# Mutating a minibinder against biotin carboxyl carrier protein

An arginine stands out among the small, mostly nonpolar residues on a patch of strands and loops in the target, the biotin carboxyl carrier protein of acetyl-CoA carboxylase from Actinomycetes.

Target sequence: MNGAGGDITDADVAIVTAPIVGTFYHAPEPGAEPFVAVGNVIDAGATIGIIEAMKLLNPVTADIGGTVARICVGNGEAVEFDQVLVEIAP

Starting minibinder, 65 residues: SEEEHYEKMRRIFDALIRQGDAVNARALLDGLRRVMRGASPAMRPKFEEMVRDFERELAALRRRQ

Modelled complex:
């Protein structure tokens, strides 16, 4: 039923959420290329960002592959547990 | 395939425009320019046209905001 009217960015979007509270970064270090960009095709297990918490860097990975549809949090912004970070169109 | 990627980028961009998400729509346009530069000769004209379409649509969105 839901597939009849949906495009891939509506009902079928996969989300990547924050596993911990911290500061979200798009790249491994300042000035580096971001892990992903909107429009990129990524594989399952790809690193999409890092969260710094208590001076530890925690990579965040995508459970499934697809095309990055949206990056929902700016570089260097604080995130909460379960906050949506990235949307993927499988 | 390049065709699947083309179709998905169109769908994603349309959704971002509907949502009023100019930041991510611009990010997608930047990504599309990169894809266009690496595209096969058969697909490059299609991606070039899509870039022009996205530029117009994004400009229209920003005028409304």
């Amino acid at each position: 039923m839901n597939g009849a009217g949906g495009d891939i960015t509506d009902a079928d979007v996969a989300i990547v959420t924050a596993p911990i509270v911290g500061t979200f970064y798009h790249a491994p270090e300042p000035g580096a290329e971001p892990f992903v960009a909107v429009g990129n095709v990524i594989d399952a297990g790809a690193t999409i960002g890092i969260i710094e918490a208590m001076k530890l860097l925690n990579p965040v990975t995508a459970d499934i592959g697809g095309t990055v549809a949206r990056i929902c949090v700016g570089n260097g912004e604080a995130v909460e547990f379960d906050q949506v970070l990235v949307e993927i169109a499988p | 395939s390049e065709e699947e990627h083309y179709e998905k980028m169109r769908r994603i961009f349309d959704a971002l425009i509907r949502q009023g998400d100019a930041v991510n729509a611009r990010a997608l346009l930047d990504g599309l320019r990169r894809v266009m530069r690496g595209a096969s000769p058969a697909m490059r004209p299609k991606f070039e046209e899509m870039v022009r379409d996205f530029e117009r649509e994004l400009a229209a969105l920003r005028r409304r905001q």

All structures and effects on binding come from computed complexes and their scoring, with nothing measured. Each candidate mutates the binder from the running best, initially the starting design.

## Proline in place of Leu28

What does proline do in helix 2? The modelled interface deteriorates sharply. Leu28 rests against target Val38, whereas this candidate has no reliable placement, plausibly because proline disrupts the helix.

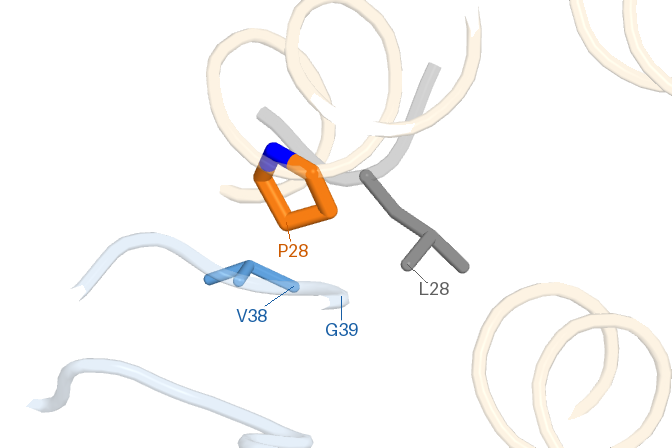
Proline (orange) in place of Leu28 (gray), overlaid on the earlier pose beside target Val38 and Gly39 (blue). Throughout, dashed lines are the polar contacts of just the one model drawn; the text follows the consensus of the predictions, so the two can differ.

## Asparagine in place of Met9

How does this polar mutation in helix 1 fare? Predicted binding is greatly reduced, and docking becomes uncertain. Met9 only grazes target Gly39, so its contacts do not explain the loss.

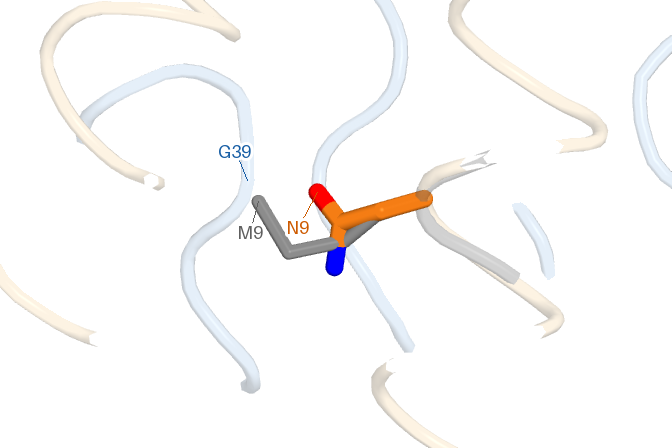
Asparagine in place of Met9, overlaid on the earlier pose near target Gly39.

## Serine in place of Asp21

What about serine in the binder's loop? It is predicted to be very damaging, leaving no dependable pose. Asp21 forms a salt bridge with target Arg70, which neutral serine cannot reproduce.

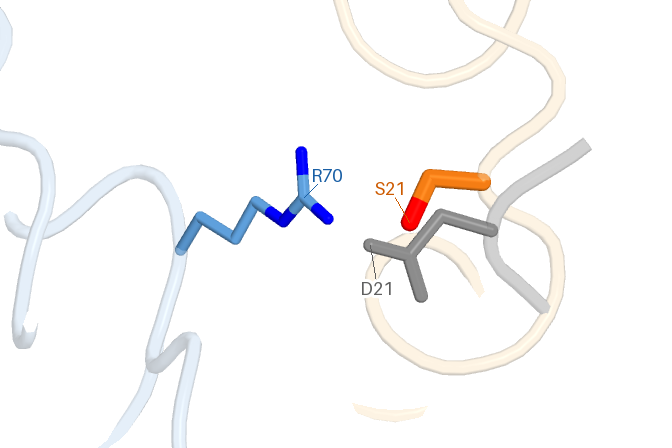
Serine in place of Asp21, with target Arg70.

## Glycine in place of Asn24

How does helix 2 respond to glycine? The predicted effect is strongly negative, with no convincing complex. Asn24 lies against target Arg70 and hydrogen-bonds to the backbone of target Ile71. Glycine has no side chain for either job and may also loosen the helix.

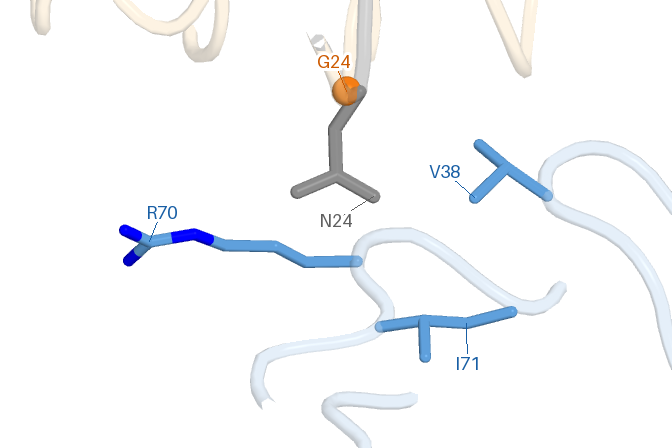
Glycine in place of Asn24, overlaid on the earlier pose near target Val38, Arg70 and Ile71.

## Leucine in place of Ile12

What comes of exchanging isomers in helix 1? The candidate is far inferior by the score and cannot be placed reliably. Ile12 fits against target Thr67, Ala69 and Ala89, a surface that may prefer isoleucine's branching near the backbone.

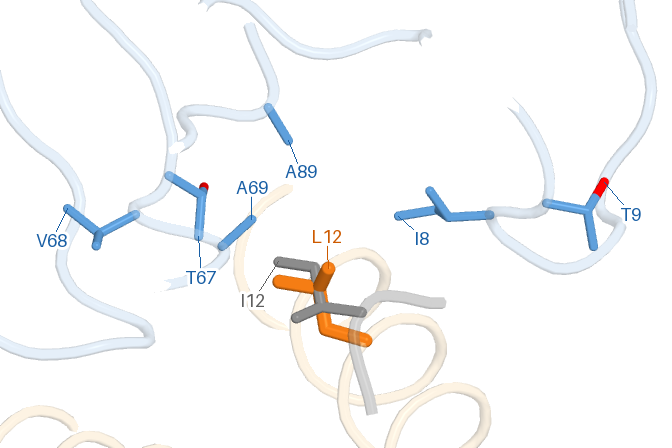
Leucine in place of Ile12, with target Thr67, Ala69 and Ala89.

## Glutamate in place of Lys8, alanine in place of Asp21

What happens when two charges change? Predicted binding falls steeply, and the pose is uncertain. Lys8, in helix 1, hydrogen-bonds to the backbone of target Ala89 and Pro90, while Asp21 pairs with target Arg70. The earlier serine result suggests that losing the aspartate could suffice, but neither mutation is isolated.

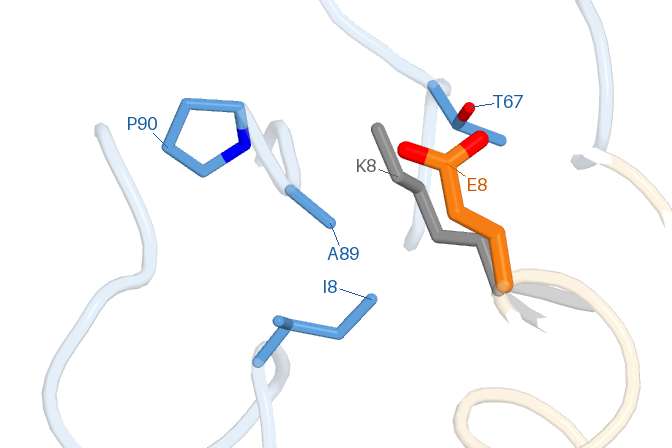
Glutamate in place of Lys8, overlaid on the earlier pose near target Ala89 and Pro90.

## Arginine in place of Lys8

And another positive residue here? The modelled interface deteriorates badly, with no trustworthy pose. The broad guanidinium group may fit poorly where lysine reaches the target's C-terminal backbone.

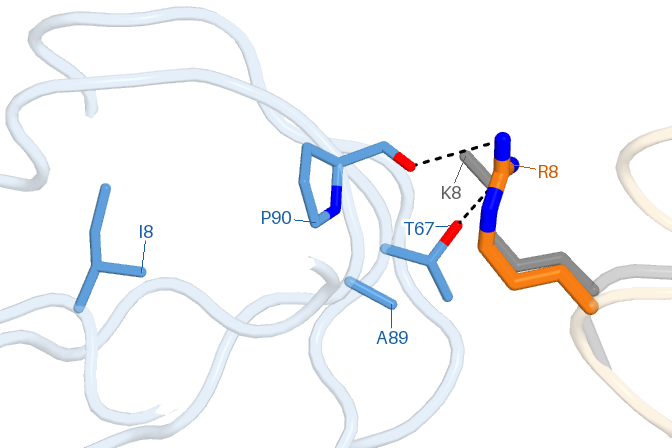
Arginine in place of Lys8, with target Thr67, Ala89 and Pro90.

## Asparagine in place of Gly31

What does adding a side chain to helix 2 do? The modelled interface improves greatly, making this the running best. Glycine hardly reaches target Val38. Asparagine lies against target Val38 and Gly39, hydrogen-bonding to both backbones and to target Asn40, so its short amide seems well matched to this polar edge. Elsewhere, binder Asn24 gains contact with target Val38, while binder Arg18 loses its salt bridge to target Asp10.

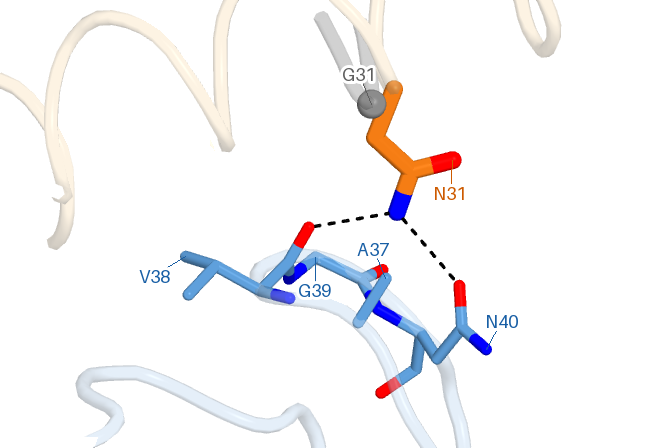
Asparagine in place of Gly31, with target Val38, Gly39 and Asn40.

## Threonine in place of Lys8, glutamate in place of Gln19

How do these helix 1 mutations fare together? Predicted binding is improved, and both carry forward. Threonine gives up lysine's backbone hydrogen bonds but still touches target Thr67. Glutamate turns a glancing contact with target Arg70 into a salt bridge. That pairing may drive the gain, though the contributions cannot be separated.

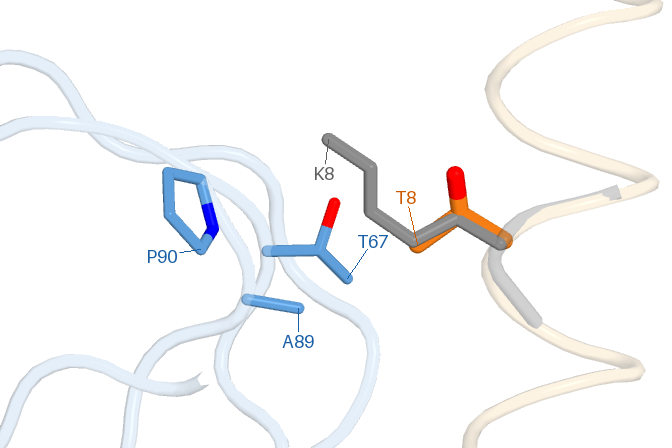
Threonine in place of Lys8, with target Thr67, Ala89 and Pro90.

## Arginine in place of Ala15

What follows from a long, positive side chain at this helix 1 position? It is predicted to be advantageous and joins the running best. Alanine makes no consistent contact, whereas arginine reaches target Val13 and forms a salt bridge with target Glu87. These gains apparently outweigh the nearby like charge of target Arg70.

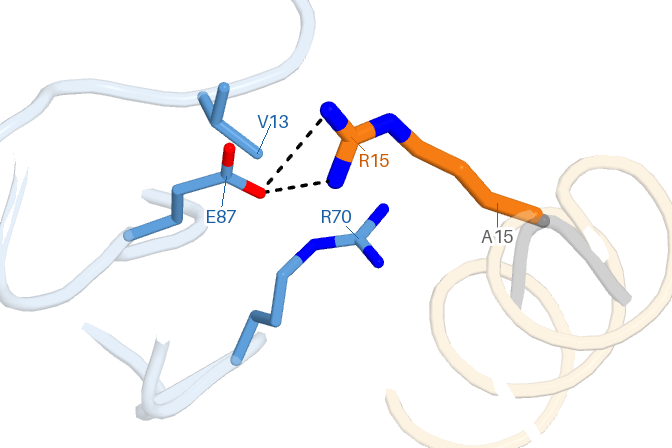
Arginine in place of Ala15, with target Val13, Arg70 and Glu87.

## Tyrosine in place of Leu16

How does an aromatic ring do one position along? It is far inferior by the score. Tyrosine keeps leucine's contact with target Arg70 and adds a hydrogen bond to the backbone of target Ala69. However, binder Ile12 loses target Ala89 and binder Arg15 loses target Val13, suggesting that the ring displaces helix 1.

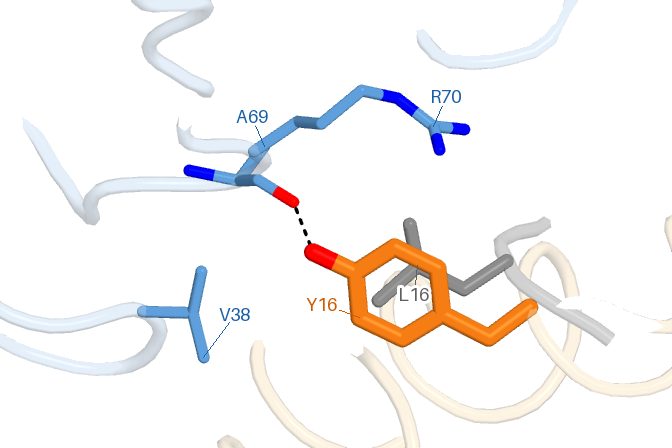
Tyrosine in place of Leu16, with target Ala69 and Arg70.

## Asparagine in place of Met9, lysine in place of Asn31

What results from this mutation in each helix? Predicted binding is sharply reduced. Lysine hydrogen-bonds to the backbone of target Gly39 but lacks asparagine's bonds to target Val38 and Asn40. Binder Asn9 scarcely meets the target, yet was damaging alone earlier, so either mutation could be responsible.

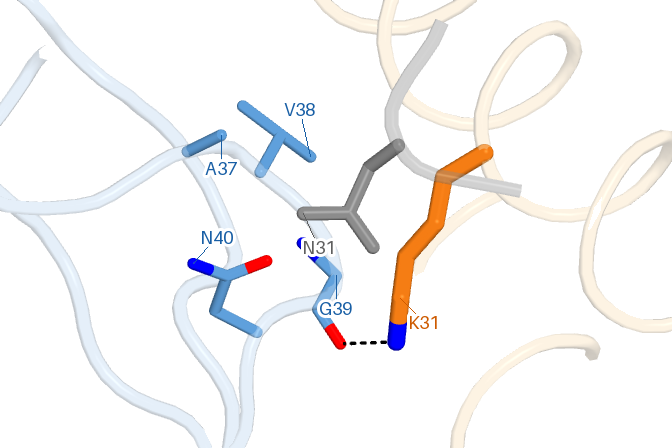
Lysine in place of Asn31, with target Val38, Gly39 and Asn40.

## Lysine in place of Arg15

Does the kind of positive group matter here? Predicted binding is essentially unchanged, and the running best keeps arginine. Lysine makes the same contacts with target Val13 and Glu87, so reach and charge appear sufficient.

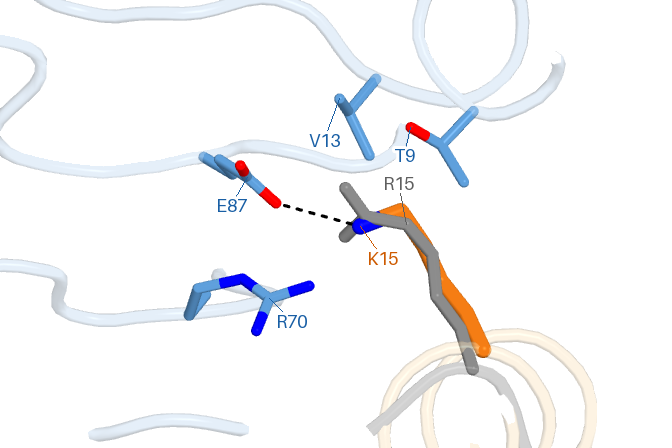
Lysine in place of Arg15, with target Val13, Arg70 and Glu87.

## Arginine in place of Leu16

What if this leucine gives way to a charged residue? The predicted effect is negative. Arginine bonds to the backbone of target Ala69 but brings like charge beside target Arg70. As with tyrosine, neighbouring contacts with target Ala89 and Val13 disappear, pointing to size as a shared problem.

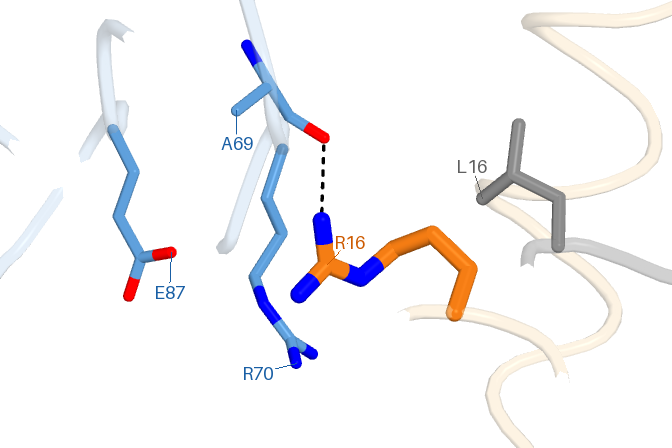
Arginine in place of Leu16, with target Ala69, Arg70 and Glu87.

## Leucine in place of Thr8, tyrosine in place of Asn31

How do two larger side chains fare? The modelled interface deteriorates markedly. Leucine keeps contact with target Thr67 and adds target Ile8. Tyrosine bonds to the backbone of target Gly39 but forfeits target Val38 and Asn40. This echoes lysine at the same position, although neither replacement is tested alone.

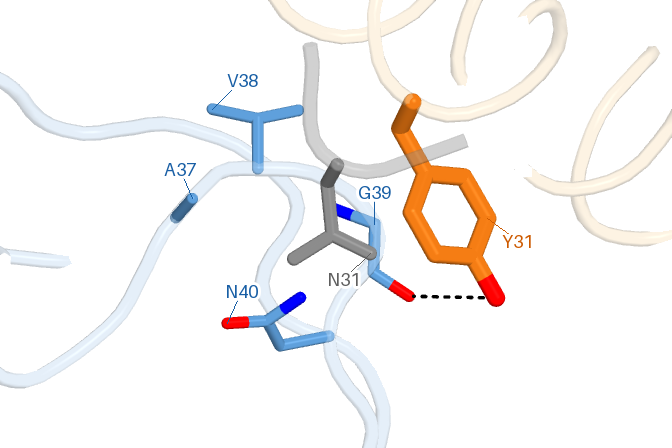
Tyrosine in place of Asn31, with target Val38, Gly39 and Asn40.

## Isoleucine in place of Glu19

What happens when this acid becomes nonpolar? The mutation is predicted to be tolerated, scoring about the same, and glutamate stays. Isoleucine trades the salt bridge for packing against target Arg70, suggesting that either kind of contact serves.

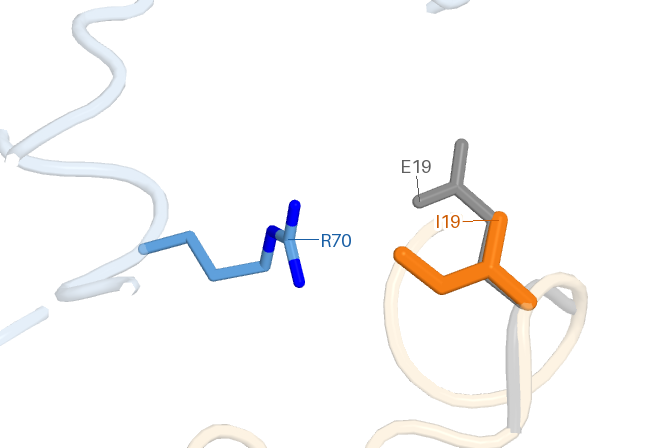
Isoleucine in place of Glu19 beside target Arg70, with the earlier binder overlaid on the new pose.

## Leucine in place of Ile12, threonine in place of Leu28

What about altering two hydrophobic positions? The pair is predicted to be highly damaging. Leucine retains target Thr67 and Ala69 but misses target Ala89, while threonine still touches target Val38. Leucine's earlier result makes it a suspect, without clearing threonine.

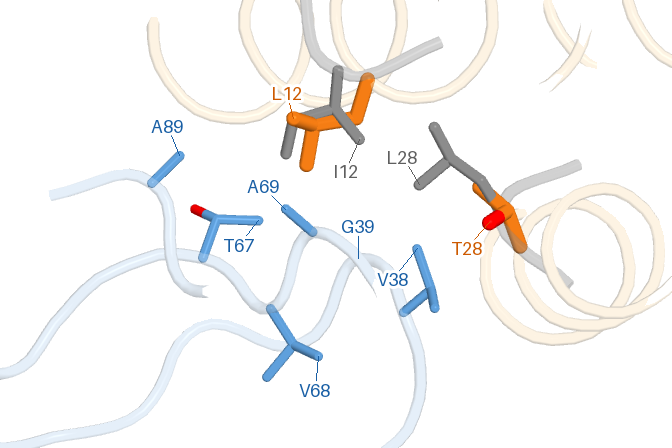
Leucine in place of Ile12 and threonine in place of Leu28, with target Val38, Thr67, Ala69 and Ala89.

## Arginine in place of Leu16, aspartate in place of Asn24

What does introducing opposite charges do? Predicted binding drops greatly, and no credible pose emerges. Both original residues touch target Arg70. Arginine alone costs less, so aspartate probably adds harm, perhaps because its side chain cannot donate a hydrogen bond to the backbone of target Ile71.

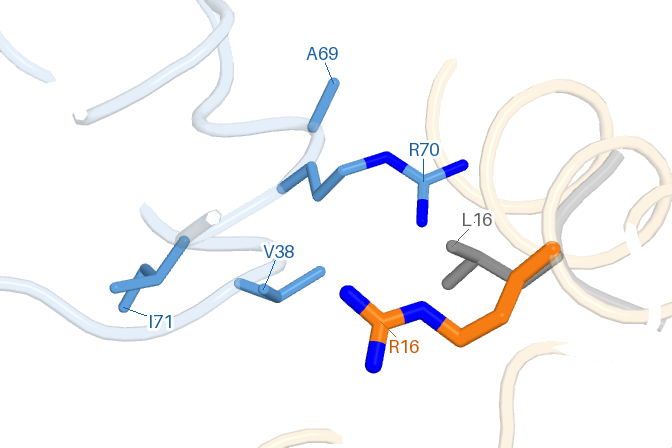
Arginine in place of Leu16, with target Ala69, Arg70 and Ile71.

## The overall best design

Which mutations remain? The best design carries threonine in place of Lys8, arginine in place of Ala15, glutamate in place of Gln19 and asparagine in place of Gly31. It is far superior to the start by the score, with a confidently predicted interface.

Final sequence: SEEEHYETMRRIFDRLIREGDAVNARALLDNLRRVMRGASPAMRPKFEEMVRDFERELAALRRRQ

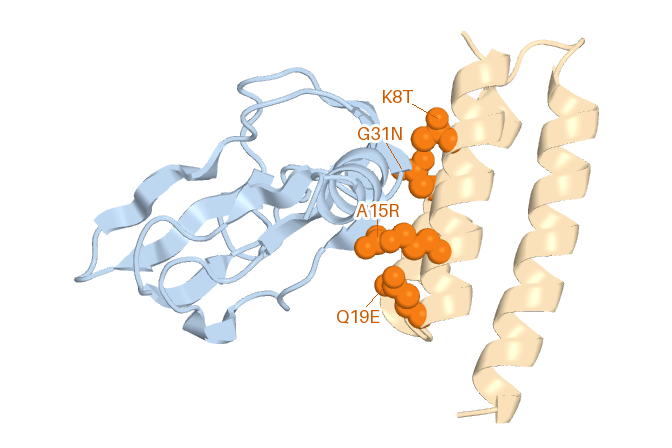
The final complex, with the target pale blue, the binder pale orange and the mutated side chains as orange spheres.

What does this target want from a binder? The predictions favor surrounding target Arg70 with an acid at binder position 21, leucine at 16, asparagine at 24, and glutamate or isoleucine at 19. They also favor a long, positive residue at 15 to reach target Glu87.

Modelled packing rests on binder Ile12 against target Thr67, Ala69 and Ala89, and on binder Ala27 and Leu28 against target Val38. The short amides of binder Asn24 and Asn31 supply hydrogen bonds to the target's backbone, with Asn31 giving the largest predicted gain.

The predictions disfavor tyrosine or arginine at binder position 16, proline at 28, glycine at 24 and asparagine at 9. Even the seemingly conservative leucine at 12 and arginine at 8 are expected to weaken binding.